# Designing a minibinder for an actinomycete TIR domain-containing protein

The target is a TIR domain-containing protein from Actinomycetes.

Target sequence: MEQPAEASIFLSWCHGDLAAKEALLSHLHLGTLAGVRIAWWEDSHLLLGADWRRQILARLAACDYGLLLLSPGFFASRFILDEELPRLLGPDADKVLPVMLKRVPLDGSRDLHGLDTRQIFTGSGGRCFTETRGAGRERFALDLTTAIRHRVLSDAA

Starting binder sequence: MKAEIVESEKDEATIEVEFEGNIRRYPVAKKYSLIGLVGYFYDVLNKEEFKEFEKVALELYQKLKAQ

All structures and effects on binding here are computed predictions, not measurements.

## Around the target's Trp52 and His15

What happens when the binder takes aspartate in place of Ser33, phenylalanine in place of Leu34 and isoleucine in place of Val38? The trial is predicted to be beneficial, and this design becomes the incumbent, the basis for further replacements. In the first helix, Phe34 keeps leucine's contacts with the target's Asp43, Leu46 and Trp52 and also reaches Ile56, while Ile38 still rests on the target's Trp52 and Phe79. Fuller hydrophobic packing may outweigh the like charge that Asp33 brings near the target's Asp43, though no replacement is tested alone.

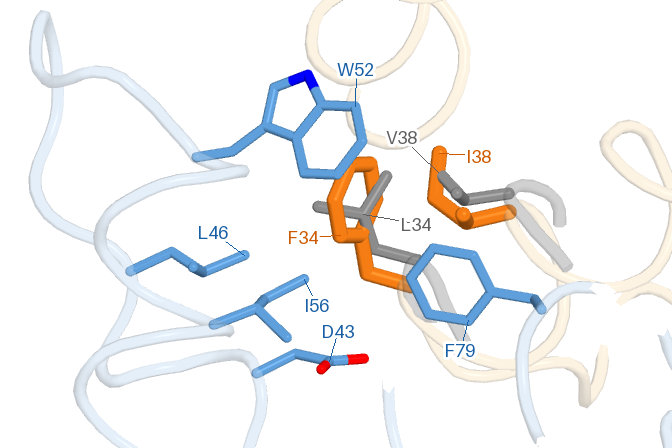
Phenylalanine in place of Leu34 and isoleucine in place of Val38 near target Leu46, Trp52, Ile56 and Phe79, with old side chains gray, new ones orange and target residues blue. In every panel, a dashed line is a polar contact in that particular model; the description keeps to bonds found in a majority of the models.

How does the binder fare with leucine in place of Glu54? It scores far below the incumbent. From the second helix, Glu54 lies against the target's Trp52, makes a backbone hydrogen bond with it and forms a salt bridge with Arg53. The variant has no reliable pose, perhaps because leucine offers that arginine no polar partner.

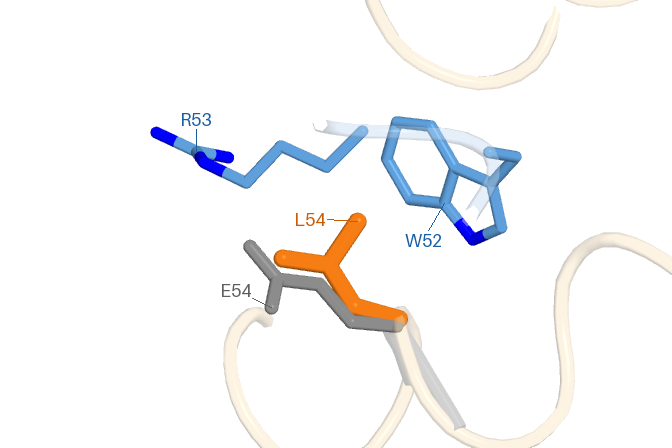
Leucine in place of Glu54, overlaid on the earlier pose, by target Trp52 and Arg53.

What does phenylalanine in place of the binder's Tyr40 do? The replacement is predicted to be neutral, so tyrosine stays. Either ring sits against the target's His15, suggesting that the hydroxyl adds little.

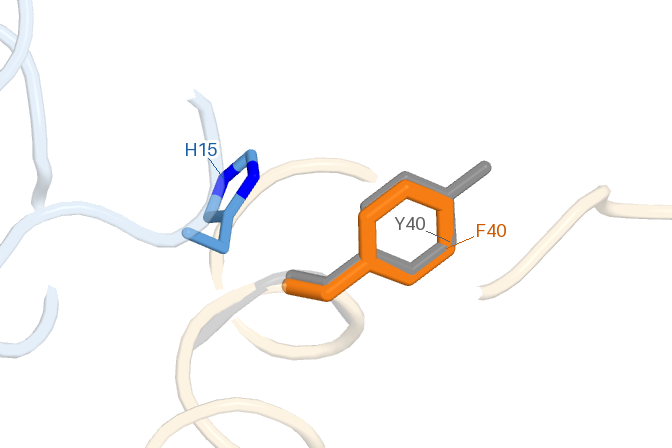
Phenylalanine in place of Tyr40, beside target His15.

And glutamine in place of the binder's Lys31? This trial scores about level with the incumbent and is set aside. Both loop side chains touch the target's Leu18, so the positive charge seems dispensable. Elsewhere, the binder's Ile35 loses contact with the target's Phe10.

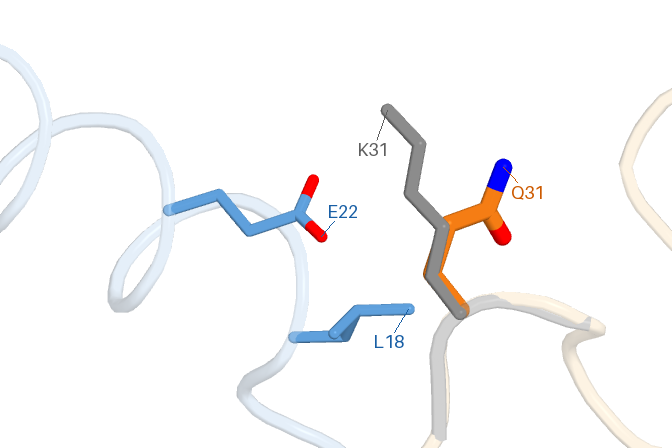
Glutamine in place of Lys31, near target Leu18 and Glu22.

What comes of tryptophan in place of the binder's Glu54? It is predicted to diminish binding. Tryptophan keeps the backbone hydrogen bond to the target's Trp52 and lies against both Trp52 and Arg53, but the salt bridge is gone. Aromatic packing appears to be an incomplete substitute for an acidic group here.

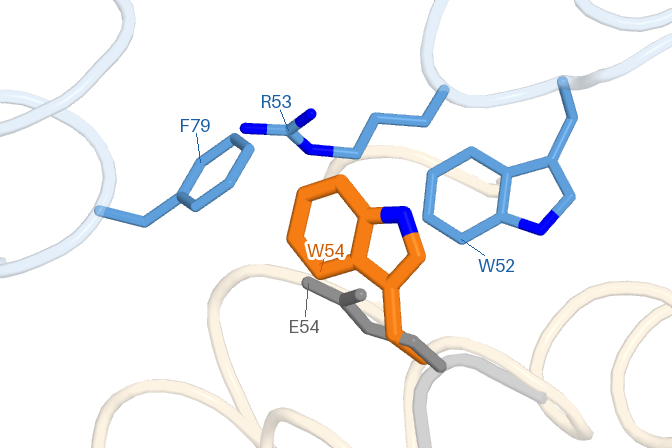
Tryptophan in place of Glu54, with target Trp52, Arg53 and Phe79.

What if the binder has glutamate in place of Lys31, phenylalanine in place of Asp33, aspartate in place of Glu54 and isoleucine in place of Leu58? The combination is predicted to be strongly deleterious. It reverses a charge near the target's Glu22, adds bulk near its Asp43, shortens the acid facing its Arg53 and reshapes a side chain that grazes its Leu46. Without a dependable pose, the cause remains open.

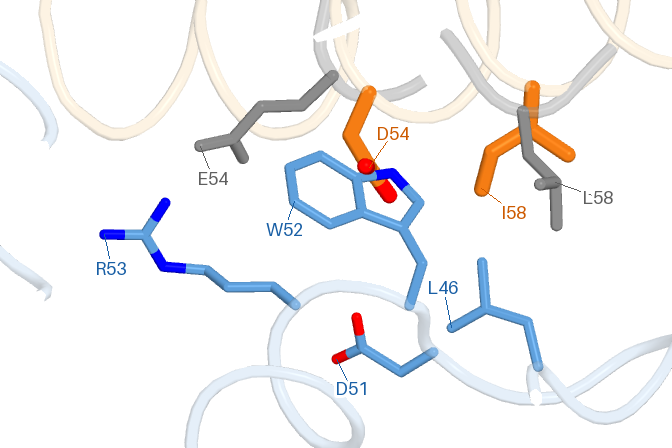
Aspartate in place of Glu54 and isoleucine in place of Leu58, overlaid on the earlier pose, near target Leu46, Trp52 and Arg53.

## The first helix and its neighbours

How does phenylalanine in place of the binder's Asp43 turn out? The variant scores far below the incumbent. The aspartate hydrogen-bonds to the target's His15 and to the backbone of Arg78, with which it also forms a salt bridge. A bulky nonpolar ring can make none of these bonds, which may be why no convincing pose emerges.

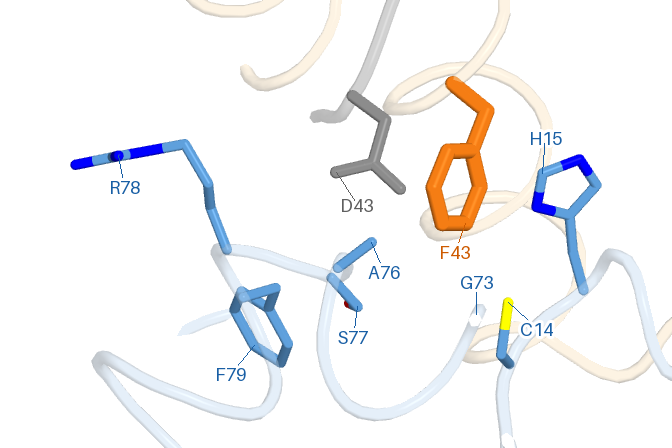
Phenylalanine in place of the binder's Asp43, near target His15, Arg78 and Phe79.

What follows from asparagine in place of Ala29, tryptophan in place of Ile35, and histidine in place of both Phe50 and Gln62? This set of binder replacements is predicted to be deleterious. Trp35 keeps isoleucine's contacts with the target's Phe10, Trp41 and Ile56 and adds Trp52 and Phe79. Asn29 settles against the target's Leu18 and His62 against its Leu48, while His50 finds no steady partner. However, the binder's Phe34, Asp43 and Ala57 each lose an interaction, so the large ring may be displacing its neighbours.

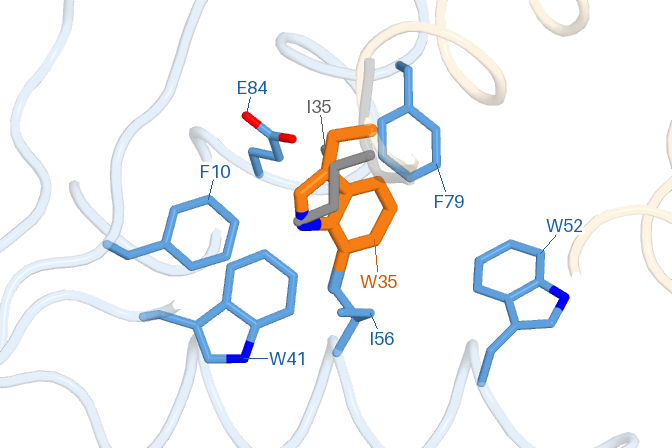
Tryptophan in place of Ile35, among target Phe10, Trp41, Trp52, Ile56 and Phe79.

Does it matter if the binder carries tryptophan in place of Lys31, glutamine in place of Tyr42 and phenylalanine in place of Gln62? The trial is predicted to be neutral, and the incumbent stands. The pose shifts, with Trp31 leaving the target's Leu18 for its Trp41, Glu42 and Asp43. Gln42 keeps the target's Phe79 but trades Arg78 and Asp82 for a hydrogen bond to Arg53, and Phe62 only brushes the target's Leu46. Gains and losses seem to cancel.

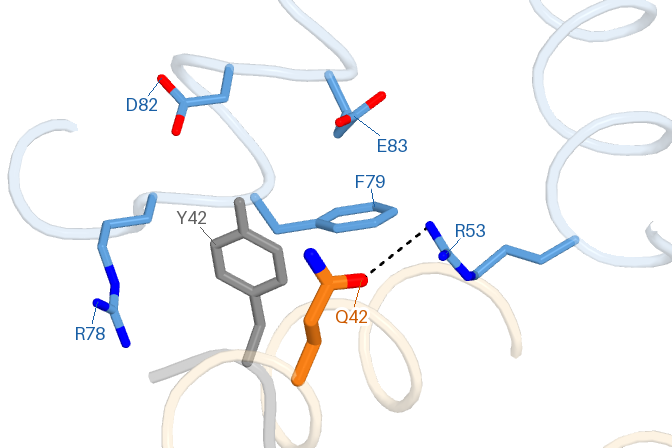
Glutamine in place of Tyr42, near target Arg53, Arg78, Phe79 and Asp82.

What about lysine in place of Phe34, threonine in place of Asp43 and aspartate in place of Glu54? These binder replacements are predicted to diminish binding sharply. Lysine puts a charge where phenylalanine meets the target's hydrophobic Leu46, Trp52 and Ile56, and threonine removes an acid beside its Arg78. Either could be costly, as might the shorter acid at position 54, but the pose is too uncertain to tell.

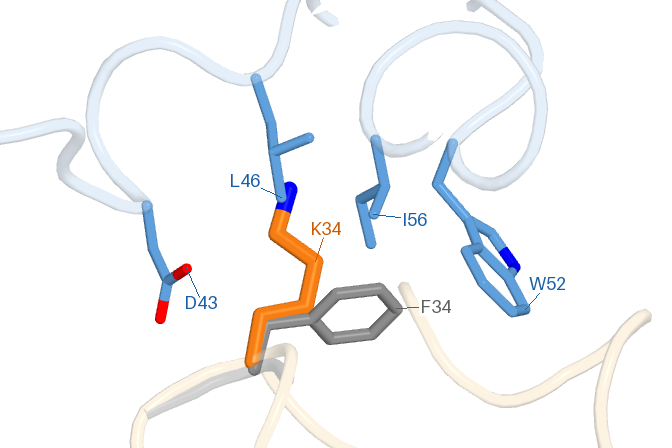
Lysine in place of Phe34, overlaid on the earlier pose, among target Asp43, Leu46, Trp52 and Ile56.

## The second helix and nearby positions

What does aspartate in place of the binder's Glu54 do alone? It scores about the same as the incumbent, and glutamate is retained. Aspartate loses the salt bridge to the target's Arg53 but adds a hydrogen bond to Trp52, which the binder's Phe50 now also touches. The bridge itself thus seems replaceable, and this replacement alone cannot explain the two earlier setbacks that included it.

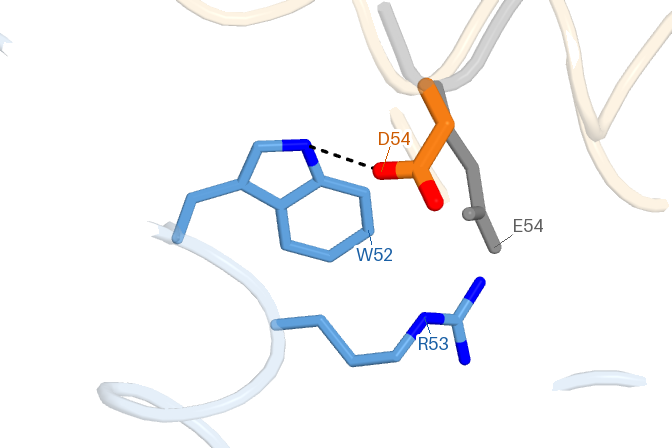
Aspartate in place of Glu54, by target Trp52 and Arg53.

How does the binder respond to leucine in place of Lys31, lysine in place of Ile38 and asparagine in place of Gln62? The predicted effect is severely deleterious, and no trustworthy pose is found. Positions 31 and 62 have tolerated other replacements, so suspicion falls, without proof, on the charge introduced where Ile38 meets the target's Trp52 and Phe79.

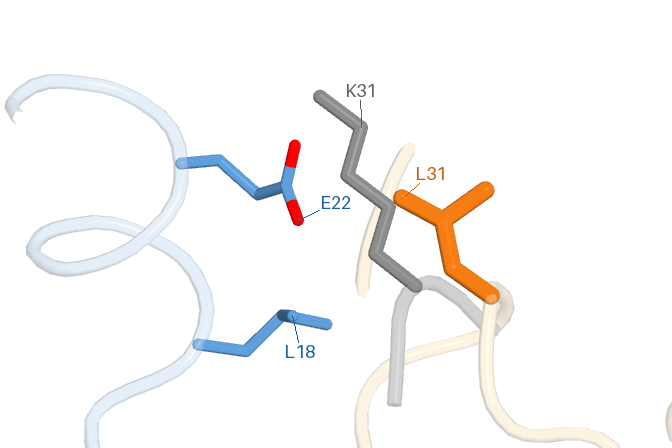
Leucine in place of Lys31, near target Leu18 and Glu22.

What is the effect of leucine in place of the binder's Phe50? It is predicted to boost binding greatly, and the variant becomes the incumbent. Phenylalanine only skims the target's Arg53, and leucine has no lasting target contact. Elsewhere, the binder's Lys31 gains a salt bridge to the target's Glu22, while its Tyr42 and Asp43 lose a hydrogen bond and a salt bridge, respectively. These contacts do not explain the gain, which might come from packing within the binder.

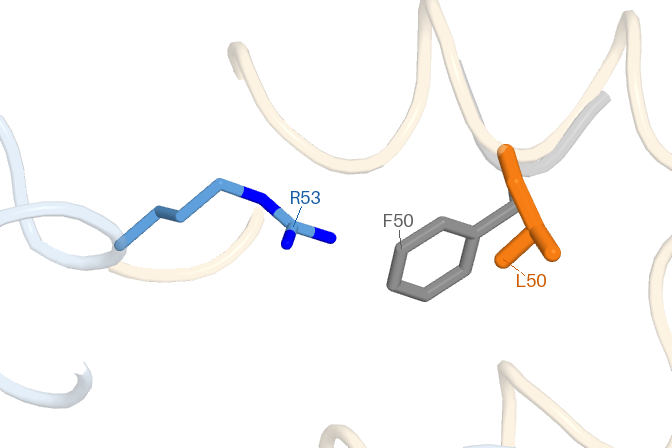
Leucine in place of Phe50, near target Arg53.

What happens with tyrosine in place of both Gly36 and Glu54, and methionine in place of Leu58? This binder scores far below the incumbent and has no reliable pose. Gly36 lies close to the target's Trp13 and His15, where a ring may not fit. Tyr54 removes the acid facing the target's Arg53, and Met58 alters a side chain resting on its Leu46. The effects cannot be separated.

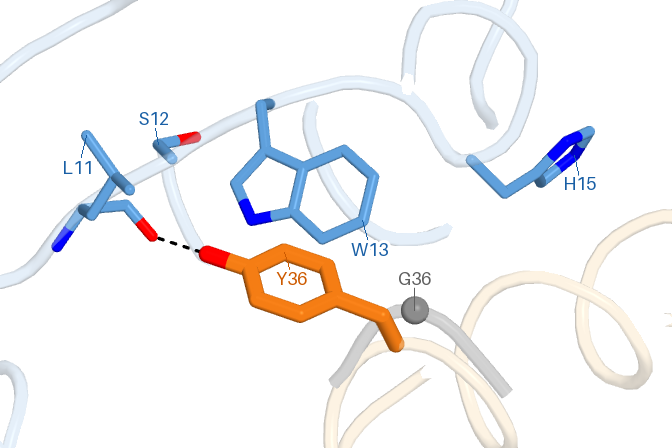
Tyrosine in place of Gly36, near target Trp13 and His15.

## The hydrophobic patch and its rim

What if the binder takes serine in place of Lys31, alanine in place of Phe34 and valine in place of Tyr42? Predicted binding diminishes steeply. All three side chains shrink, probably losing reach toward the target: Leu18 and Glu22 for the first, Leu46, Trp52 and Ile56 for the second, and Arg53, Arg78 and Phe79 for the third. No dependable pose shows which matters most.

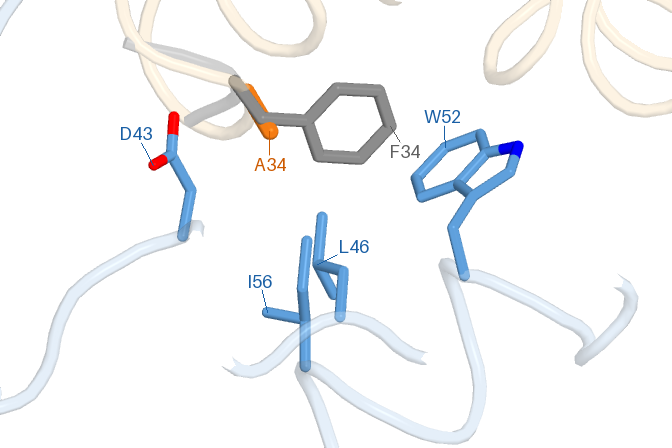
Alanine in place of Phe34, near target Asp43, Leu46, Trp52 and Ile56.

How does the binder fare with aspartate in place of Glu18, leucine in place of Ile35, lysine in place of Gly39 and aspartate in place of Lys47? It scores above the incumbent and succeeds it. Where glycine hardly touches the target, Lys39 runs along its His15, Phe79 and Ile80, hydrogen-bonds to the Trp13 backbone and forms a salt bridge with Glu84. Asp47 gains a salt bridge to the target's Arg78, Leu35 exchanges the target's Trp41 for Phe79, and position 18 stays out of contact. The new charge pairs plausibly help, though neither is isolated.

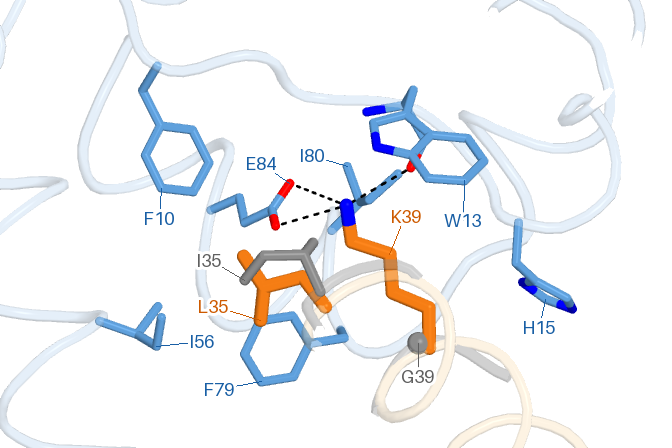
Leucine in place of Ile35 and lysine in place of Gly39, with target Phe10, Trp13, Phe79 and Glu84.

## The binder's strands

What does valine in place of the binder's Ala13 do? It is predicted to be neutral and is not kept. Neither side chain engages the target from this second-strand position, and a few contacts gained elsewhere bring no clear benefit.

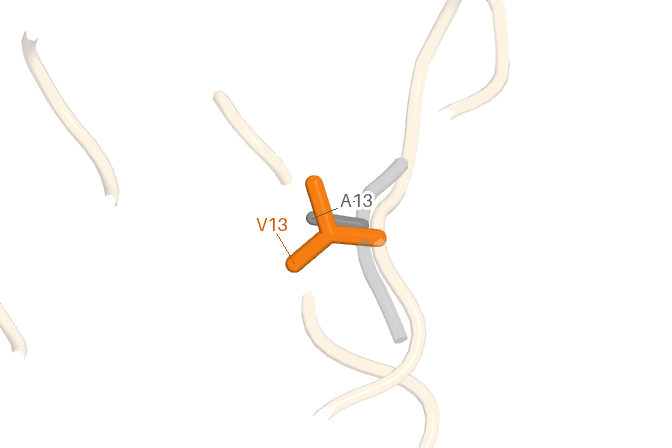
Valine in place of Ala13, with no target residue close enough to draw.

And tyrosine in place of the binder's Arg25? The trial scores about level with the incumbent, which stays. This third-strand position also has no steady target contact, although the binder's Asp43 regains a hydrogen bond to the backbone of the target's Arg78.

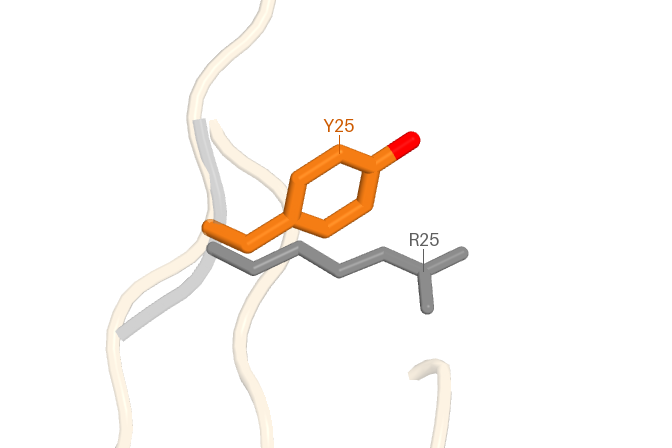
Tyrosine in place of Arg25, with no target residue close enough to draw.

## What the target wants from a binder

The best design carries Asp18, Asp33, Phe34, Leu35, Ile38, Lys39, Asp47 and Leu50. It scores far above the starting binder, and its interface is predicted with confidence.

Final binder sequence: MKAEIVESEKDEATIEVDFEGNIRRYPVAKKYDFLGLIKYFYDVLNDEELKEFEKVALELYQKLKAQ

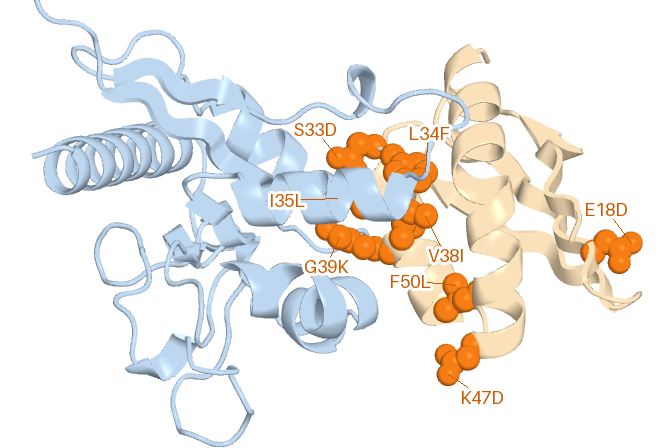
The final complex, with the target pale blue, the binder pale orange and side chains that differ from the start as orange spheres.

The predictions favor hydrophobic side chains at binder positions 34, 35 and 38, covering the target's Phe10, Leu46, Trp52, Ile56 and Phe79. Around that patch, they favor Lys39 reaching the target's Glu84, Asp47 facing its Arg78, the binder's Asp43 beside its His15, and either acid at position 54 by its Trp52 and Arg53. Leucine is preferred to phenylalanine at position 50, despite making no steady contact. Either ring tested serves at position 40, and position 31 tolerates some variety.

The clearest things to avoid are phenylalanine at binder position 43 and leucine or tryptophan at 54. Designs with lysine at 34 or 38, alanine at 34, tryptophan at 35 or tyrosine at 36 are also disfavored, though these appear only alongside other replacements.